# Exploring a nanobody interface with a Slackia antidote protein

The target is a putative addiction module antidote protein from Slackia.

Target sequence: MRTKFTSWDIQEYLKTEEDIADYLNAAIEENDPEFLQVALGDIARARGMMELSRQTGLSREHLYRALSKDGNPRIKTVEKILDALGVEMVFRKKSPKGKSADSVM

Starting nanobody, numbered sequentially rather than by an antibody scheme: DVQLQESGGGLVQAGGSLRLSCAASGSITKFLVVGWWRQAPGKEREFVARIAGGTHISLADSVKGRFTISIDSAENTLALQMNRLKPEDTAVYYCFARLSERYWGQGTQVTVSS

A model of the two together, with the target as the first chain:
Amino acid sequence: MRTKFTSWDIQEYLKTEEDIADYLNAAIEENDPEFLQVALGDIARARGMMELSRQTGLSREHLYRALSKDGNPRIKTVEKILDALGVEMVFRKKSPKGKSADSVM
Amino acid sequence: DVQLQESGGGLVQAGGSLRLSCAASGSITKFLVVGWWRQAPGKEREFVARIAGGTHISLADSVKGRFTISIDSAENTLALQMNRLKPEDTAVYYCFARLSERYWGQGTQVTVSS
């Protein structure tokens, strides 16, 4: 059949706040801080670093450093970025190990 | 509905190489995350490698420099090239893909003998 894994760039598909939230939720659920950093960076580039810089009050240089895979932004910096992106952080109870969606399906 | 099928597993001597492939079928043609996880007997399933957002590659520390994850453009499959294999790499390897839902393959056994 026709189904395939293909090369593609997330930049082409981050059009709406819902797309942004979906990507961030995927990154969080991978439980990998580096992926979260990269996801935030992808979203910032899709929105525009100059525009995000204006909205957050952070310099473009600061944003590039904070959002690199090696960055370690303060929680306040992350909150400013999320607010500018039009998404909010919500918490839920972590799933039990072994039988959760995290380990199978 | 999405189905994932792994291939390429087998028995190999320590220091050897294997290449795993994963093919996807169904109505979805792109995923937010694709990758490989593995599970050794008596252990929890553990992350091996992923491609996120189509471009971001991550590898577990235990396999960095030895494993490479890629999209095989000729076959349109997800591939895991495993070099310099060690006995501790012995596990069932699972293809993984995610959009809103998580999809897993059936797994392929990799056994590395000393």

All structures and binding outcomes here were predicted by computer, and none was measured.

## 1. T29P+H56Y

In the starting nanobody, T29 in CDR1 had no lasting contact with the target, while H56 in CDR2 lay against the target's V38. Changing both improved predicted binding, and this variant became the reference.

P29 also stayed clear of the target. Y56 kept V38, added the target's E34 and F35, and hydrogen-bonded to its D32, although two contacts elsewhere faded. Tyrosine's ring and hydroxyl suit such a mixed nonpolar and acidic patch, but neither mutation was tested alone.

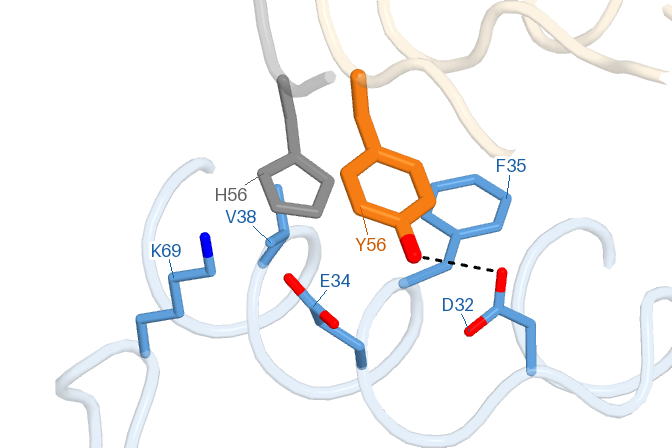
H56Y near target D32, E34, F35 and V38, with the old side chain gray, the new one orange and target residues blue. Each close-up shows one of several predicted models, with close polar atoms joined by dashes; some don't hold up in repeat predictions, and the text doesn't count them.

## 2. G54S

G54 in CDR2 only grazed the target's W8. With serine there, predicted binding was essentially unchanged, so the reference stayed.

S54 brushed target S7, W8 and I10, and the nanobody settled differently, bringing CDR1 against target T3. These contacts brought no evident net benefit.

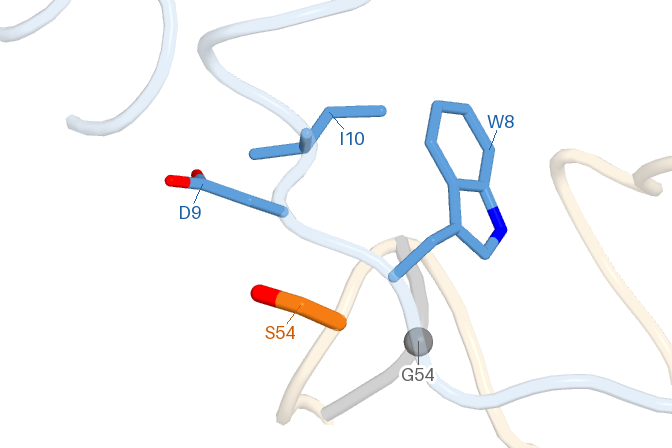
G54S near target W8, D9 and I10, with the old binder overlaid on the new pose.

## 3. A52M

The small CDR2 residue A52 rested on the target's F35. Methionine lowered predicted affinity and was not kept.

M52 reached target Y23, A27, F35 and V38, but the binder moved. Its V33 lost F35, and its Y56 lost both E34 and the hydrogen bond to D32. The longer side chain probably made room for itself at its neighbors' expense.

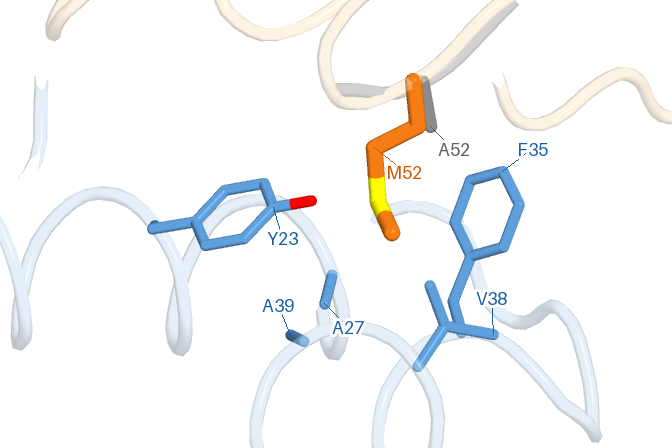
A52M among target Y23, A27, F35 and V38.

## 4. G54H+F96G

Both original residues were peripheral: G54 in CDR2 skimmed target W8, and F96 at the base of CDR3 skimmed target E30. The variant ranked about level with the reference and did not replace it.

H54 leaned on W8, while G96 had no regular partner. Either both changes mattered little, or a gain offset a loss.

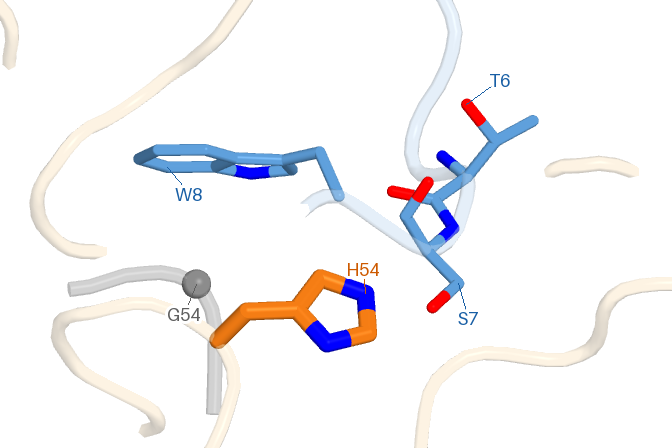
G54H beside target T6, S7 and W8.

## 5. R50G

R50 in CDR2 formed salt bridges with the target's E30 and D32, also lying along E30 and hydrogen-bonding to its backbone. The glycine variant was far less likely to bind, by the model, and was discarded.

No reliable binding geometry emerged. Glycine offers nothing to these acidic residues, and it may also loosen the binder's strand.

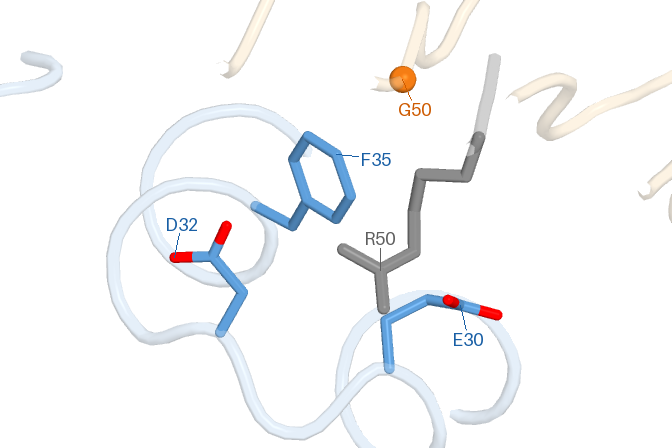
R50G with target E30, D32 and F35.

## 6. R50Y

Here the same arginine, bridging target E30 and D32, became tyrosine. Predicted affinity held about steady, and the reference kept R50.

Y50 lay against E30, D32 and F35 and hydrogen-bonded to D32. In this background, a large polar ring apparently compensated for the missing charge.

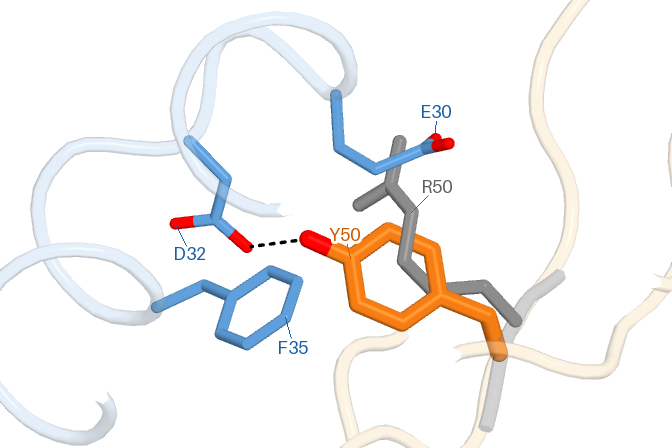
R50Y alongside target E30, D32 and F35.

## 7. L32R+V33P

In CDR1, L32 nestled against target Y13, D22 and Y23, and V33 against target E30 and F35. Together, the mutations reduced predicted binding and were dropped.

R32 made a salt bridge with D22 but gave up both tyrosines, while P33 retained valine's partners in a repositioned complex. An exposed charge pair may be a poor trade for nonpolar contact, though proline's backbone constraint could also be responsible.

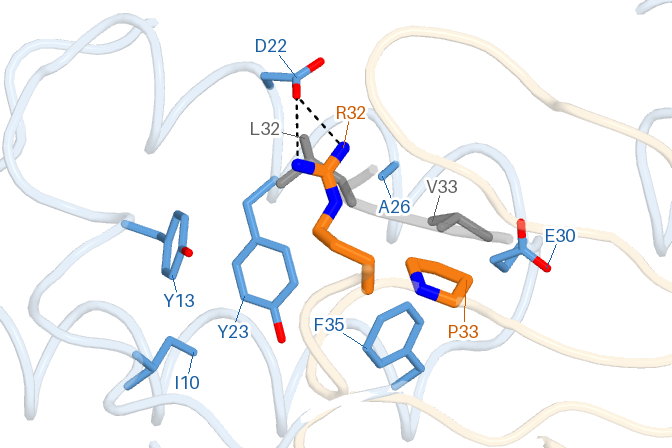
L32R+V33P near target Y13, D22, Y23, E30 and F35.

## 8. V33I

V33, the CDR1 neighbor of target E30 and F35, was enlarged to isoleucine. The ranking hardly moved, and valine stayed.

I33 preserved both contacts and added target A26. The site seemed to have room for an extra carbon without rewarding it.

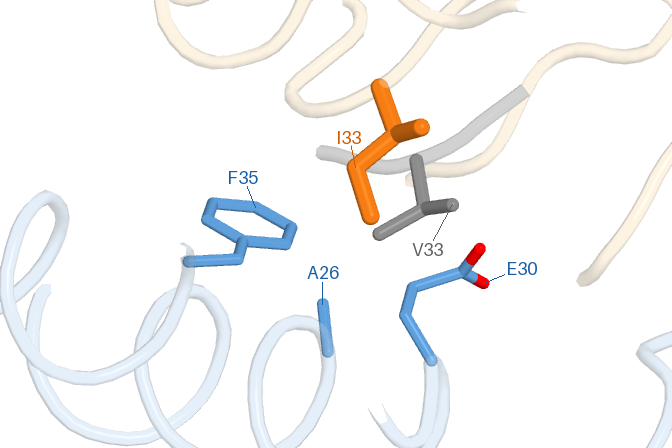
V33I next to target A26, E30 and F35.

## 9. R50K

Lysine replaced the CDR2 arginine that paired with target E30 and D32. Predicted binding was about the same, leaving the reference in place.

K50 maintained both salt bridges but not the hydrogen bond to E30's backbone. That bond therefore looked dispensable when a long, positive side chain remained.

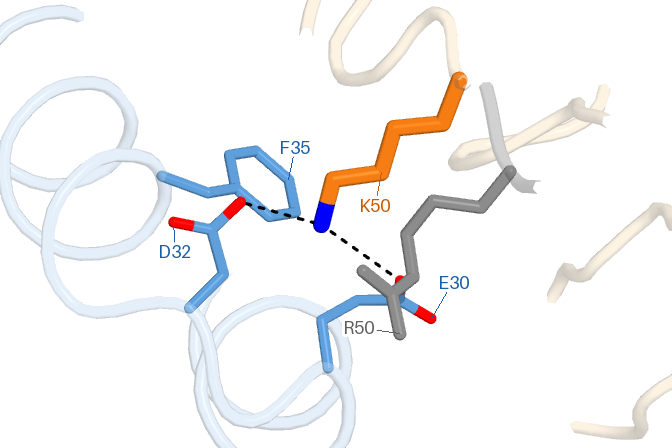
R50K with target E30, D32 and F35 nearby.

## 10. L32P+R98D

L32 in CDR1 touched target Y13, D22 and Y23. R98 in CDR3 lay over target A26 and formed a salt bridge with E29. Predicted affinity fell sharply when both were changed, and neither mutation was retained.

The model could not place this variant with confidence. Aspartate would face a like charge at E29, and proline could distort CDR1, so either might have done the damage.

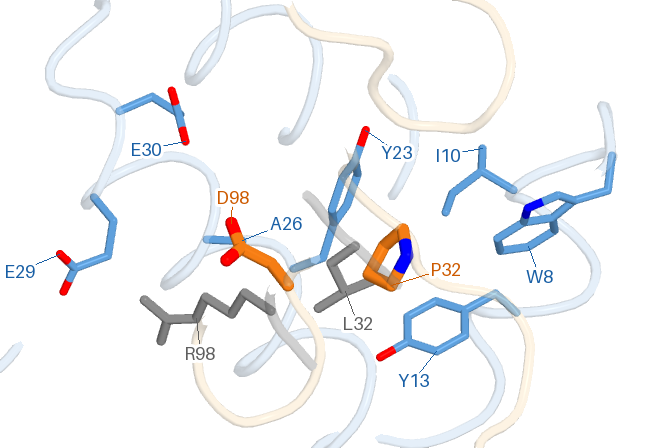
L32P+R98D near target Y13, Y23, A26 and E29.

## 11. F31M

F31 in CDR1 made only glancing contact with the target's W8. The methionine variant ranked higher and became the reference.

M31 fitted against target F5 and W8, and its backbone hydrogen-bonded to W8. Elsewhere, framework L4 met F5, and the binder's K30 gained salt bridges with target D19 and D22. A flexible side chain probably let the loop and the target's N-terminal segment fit together better than a rigid ring did.

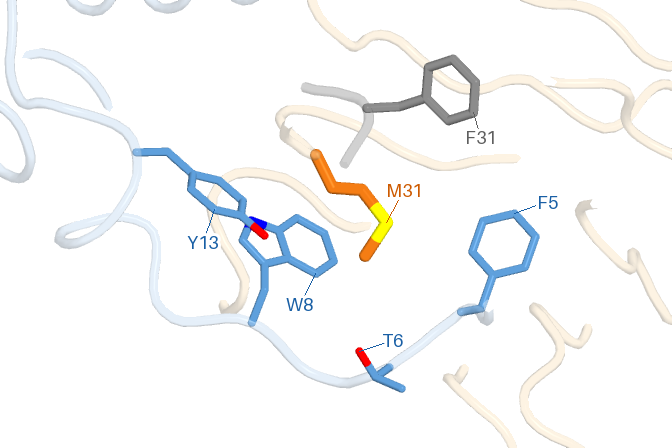
F31M beside target F5, W8 and Y13.

## 12. L99F

L99 in CDR3 had no consistent partner on the target. With phenylalanine, predicted affinity increased, and the mutation was carried forward.

F99 reached the target's F5. The binder's M31 also picked up target R2, while its L32 lost A26. The ring plausibly extended the hydrophobic enclosure around F5.

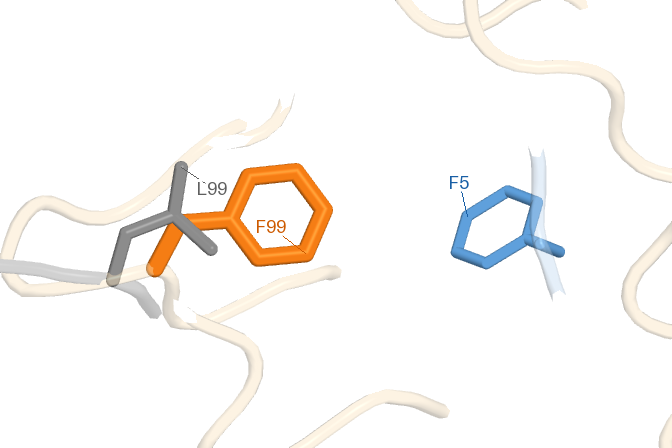
L99F next to target F5.

## 13. R50Y

Tyrosine was tried again, now with M31 and F99 present. R50 in CDR2 still held its salt bridges to target E30 and D32. This time predicted binding was reduced, so arginine remained.

Y50 again touched E30 and F35 and hydrogen-bonded to D32, and the binder's R102 gained a salt bridge to E30. However, CDR1 lost contacts with target M1, R2 and D22. The local contacts do not explain the difference from variant 6, but tolerance for tyrosine appeared to depend on the rest of the interface.

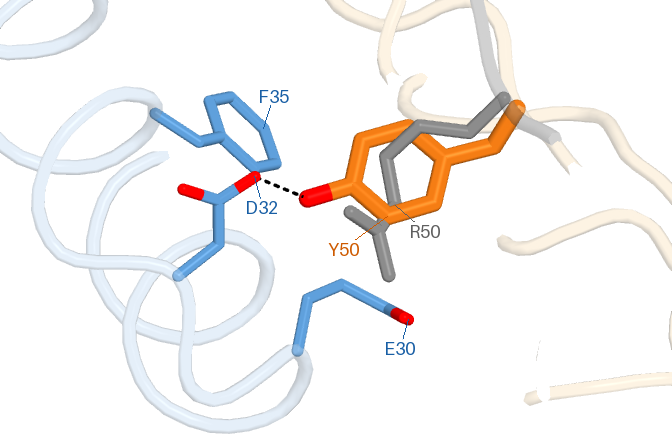
R50Y in the later reference, near target E30, D32 and F35.

## 14. Y56G+S58L

In CDR2, both Y56 and S58 hydrogen-bonded to the target's D32, and Y56 also covered E34, F35 and V38. This variant ranked far lower and was set aside.

It yielded no dependable complex. The pair removed a broad aromatic surface and both hydroxyls serving D32, a likely cause, though each mutation's share is unknown.

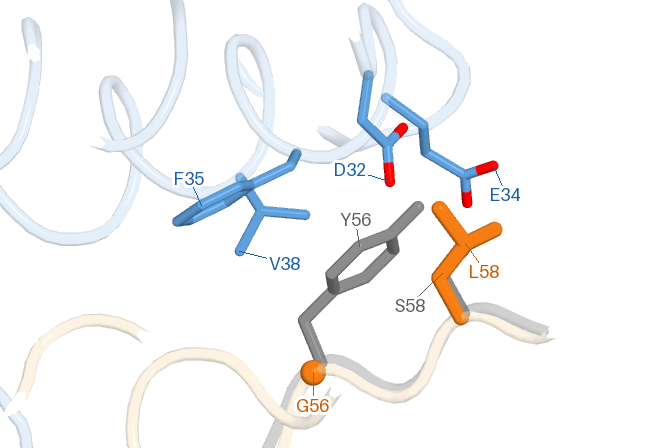
Y56G+S58L overlaid on the earlier design's pose, near target D32, E34, F35 and V38.

## 15. G53F+F99D

G53 in CDR2 sat just within reach of target W8, I10, Y23 and D42, while F99 in CDR3 rested against target F5. Predicted binding was greatly reduced, and the reference stood.

F53 found target Y23, A27 and F35, but D99 made no stable contact. Despite some new contacts elsewhere, framework L4 and C22 lost F5, and the binder's I28 lost its backbone bond to target R2. Crowding at 53, a charge near F5, or both may have disturbed the fit.

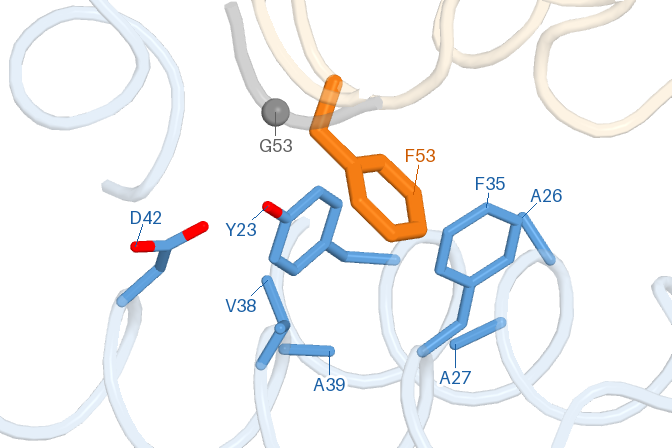
G53F among target Y23, A27, F35 and V38.

## 16. I51T+Y56R

Within CDR2, I51 touched the target's W8, and Y56 spanned its D32, E34, F35 and V38. By the model, this variant was much less likely to bind, and it was not adopted.

T51 lost W8. R56 lay against target I10 and V38 and formed a salt bridge with D42, but left D32 and approached the target's positively charged R45. CDR1 also exchanged some contacts, losing target M1 and R2. The new salt bridge apparently could not offset the lost packing and possible repulsion.

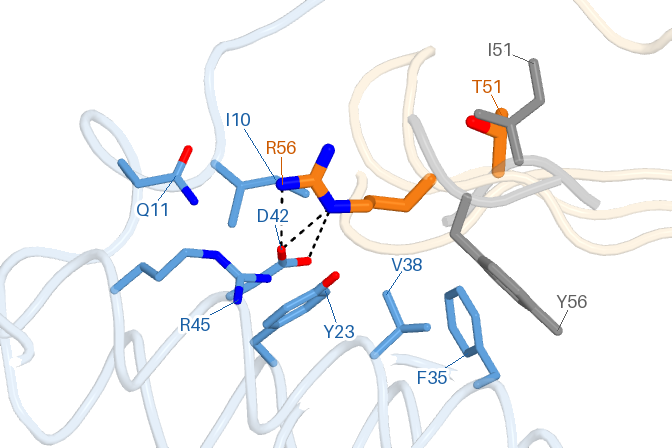
I51T+Y56R near target I10, V38, D42 and R45.

## What the predictions favor

The best design was variant 12, carrying T29P+F31M+H56Y+L99F. It ranked far above the starting nanobody, with a confidently modelled interface.

Final sequence: DVQLQESGGGLVQAGGSLRLSCAASGSIPKMLVVGWWRQAPGKEREFVARIAGGTYISLADSVKGRFTISIDSAENTLALQMNRLKPEDTAVYYCFARFSERYWGQGTQVTVSS

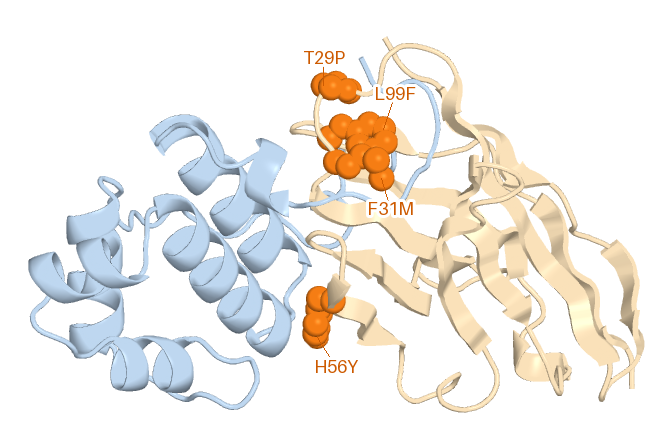
The final complex, with the target pale blue, the binder pale orange and side chains that differ from the start shown as orange spheres.

The predictions favor a hydrophobic cradle for the target's F5 and W8. Flexible methionine at binder position 31 and phenylalanine at 99 each helped as single mutations, joining V34, I51 and framework residues such as L4 and I71.

Along the target's helices, the favored binder has nonpolar L32 against Y23, and valine or isoleucine at 33 and a small A52 against F35. Tyrosine at 56 covers F35 and V38 while sharing the target's D32 with S58.

The target's acidic residues pair with positive binder side chains: K30 with D19 and D22, R98 and R102 with E29, and R50 with E30 and D32. Position 50 appears to need a long, polar side chain. Lysine matched arginine when tested, whereas tyrosine did so only in the earlier background.

The clearest things to avoid are glycine at 50 and a bulky methionine at 52. Proline at 32 or 33, arginine at 32, bulk at 53, acids at 98 or 99, and losing I51, Y56 or S58 also warrant caution, although these were tested only in pairs. Extra contacts alone did not ensure better predicted binding, especially when they displaced existing ones.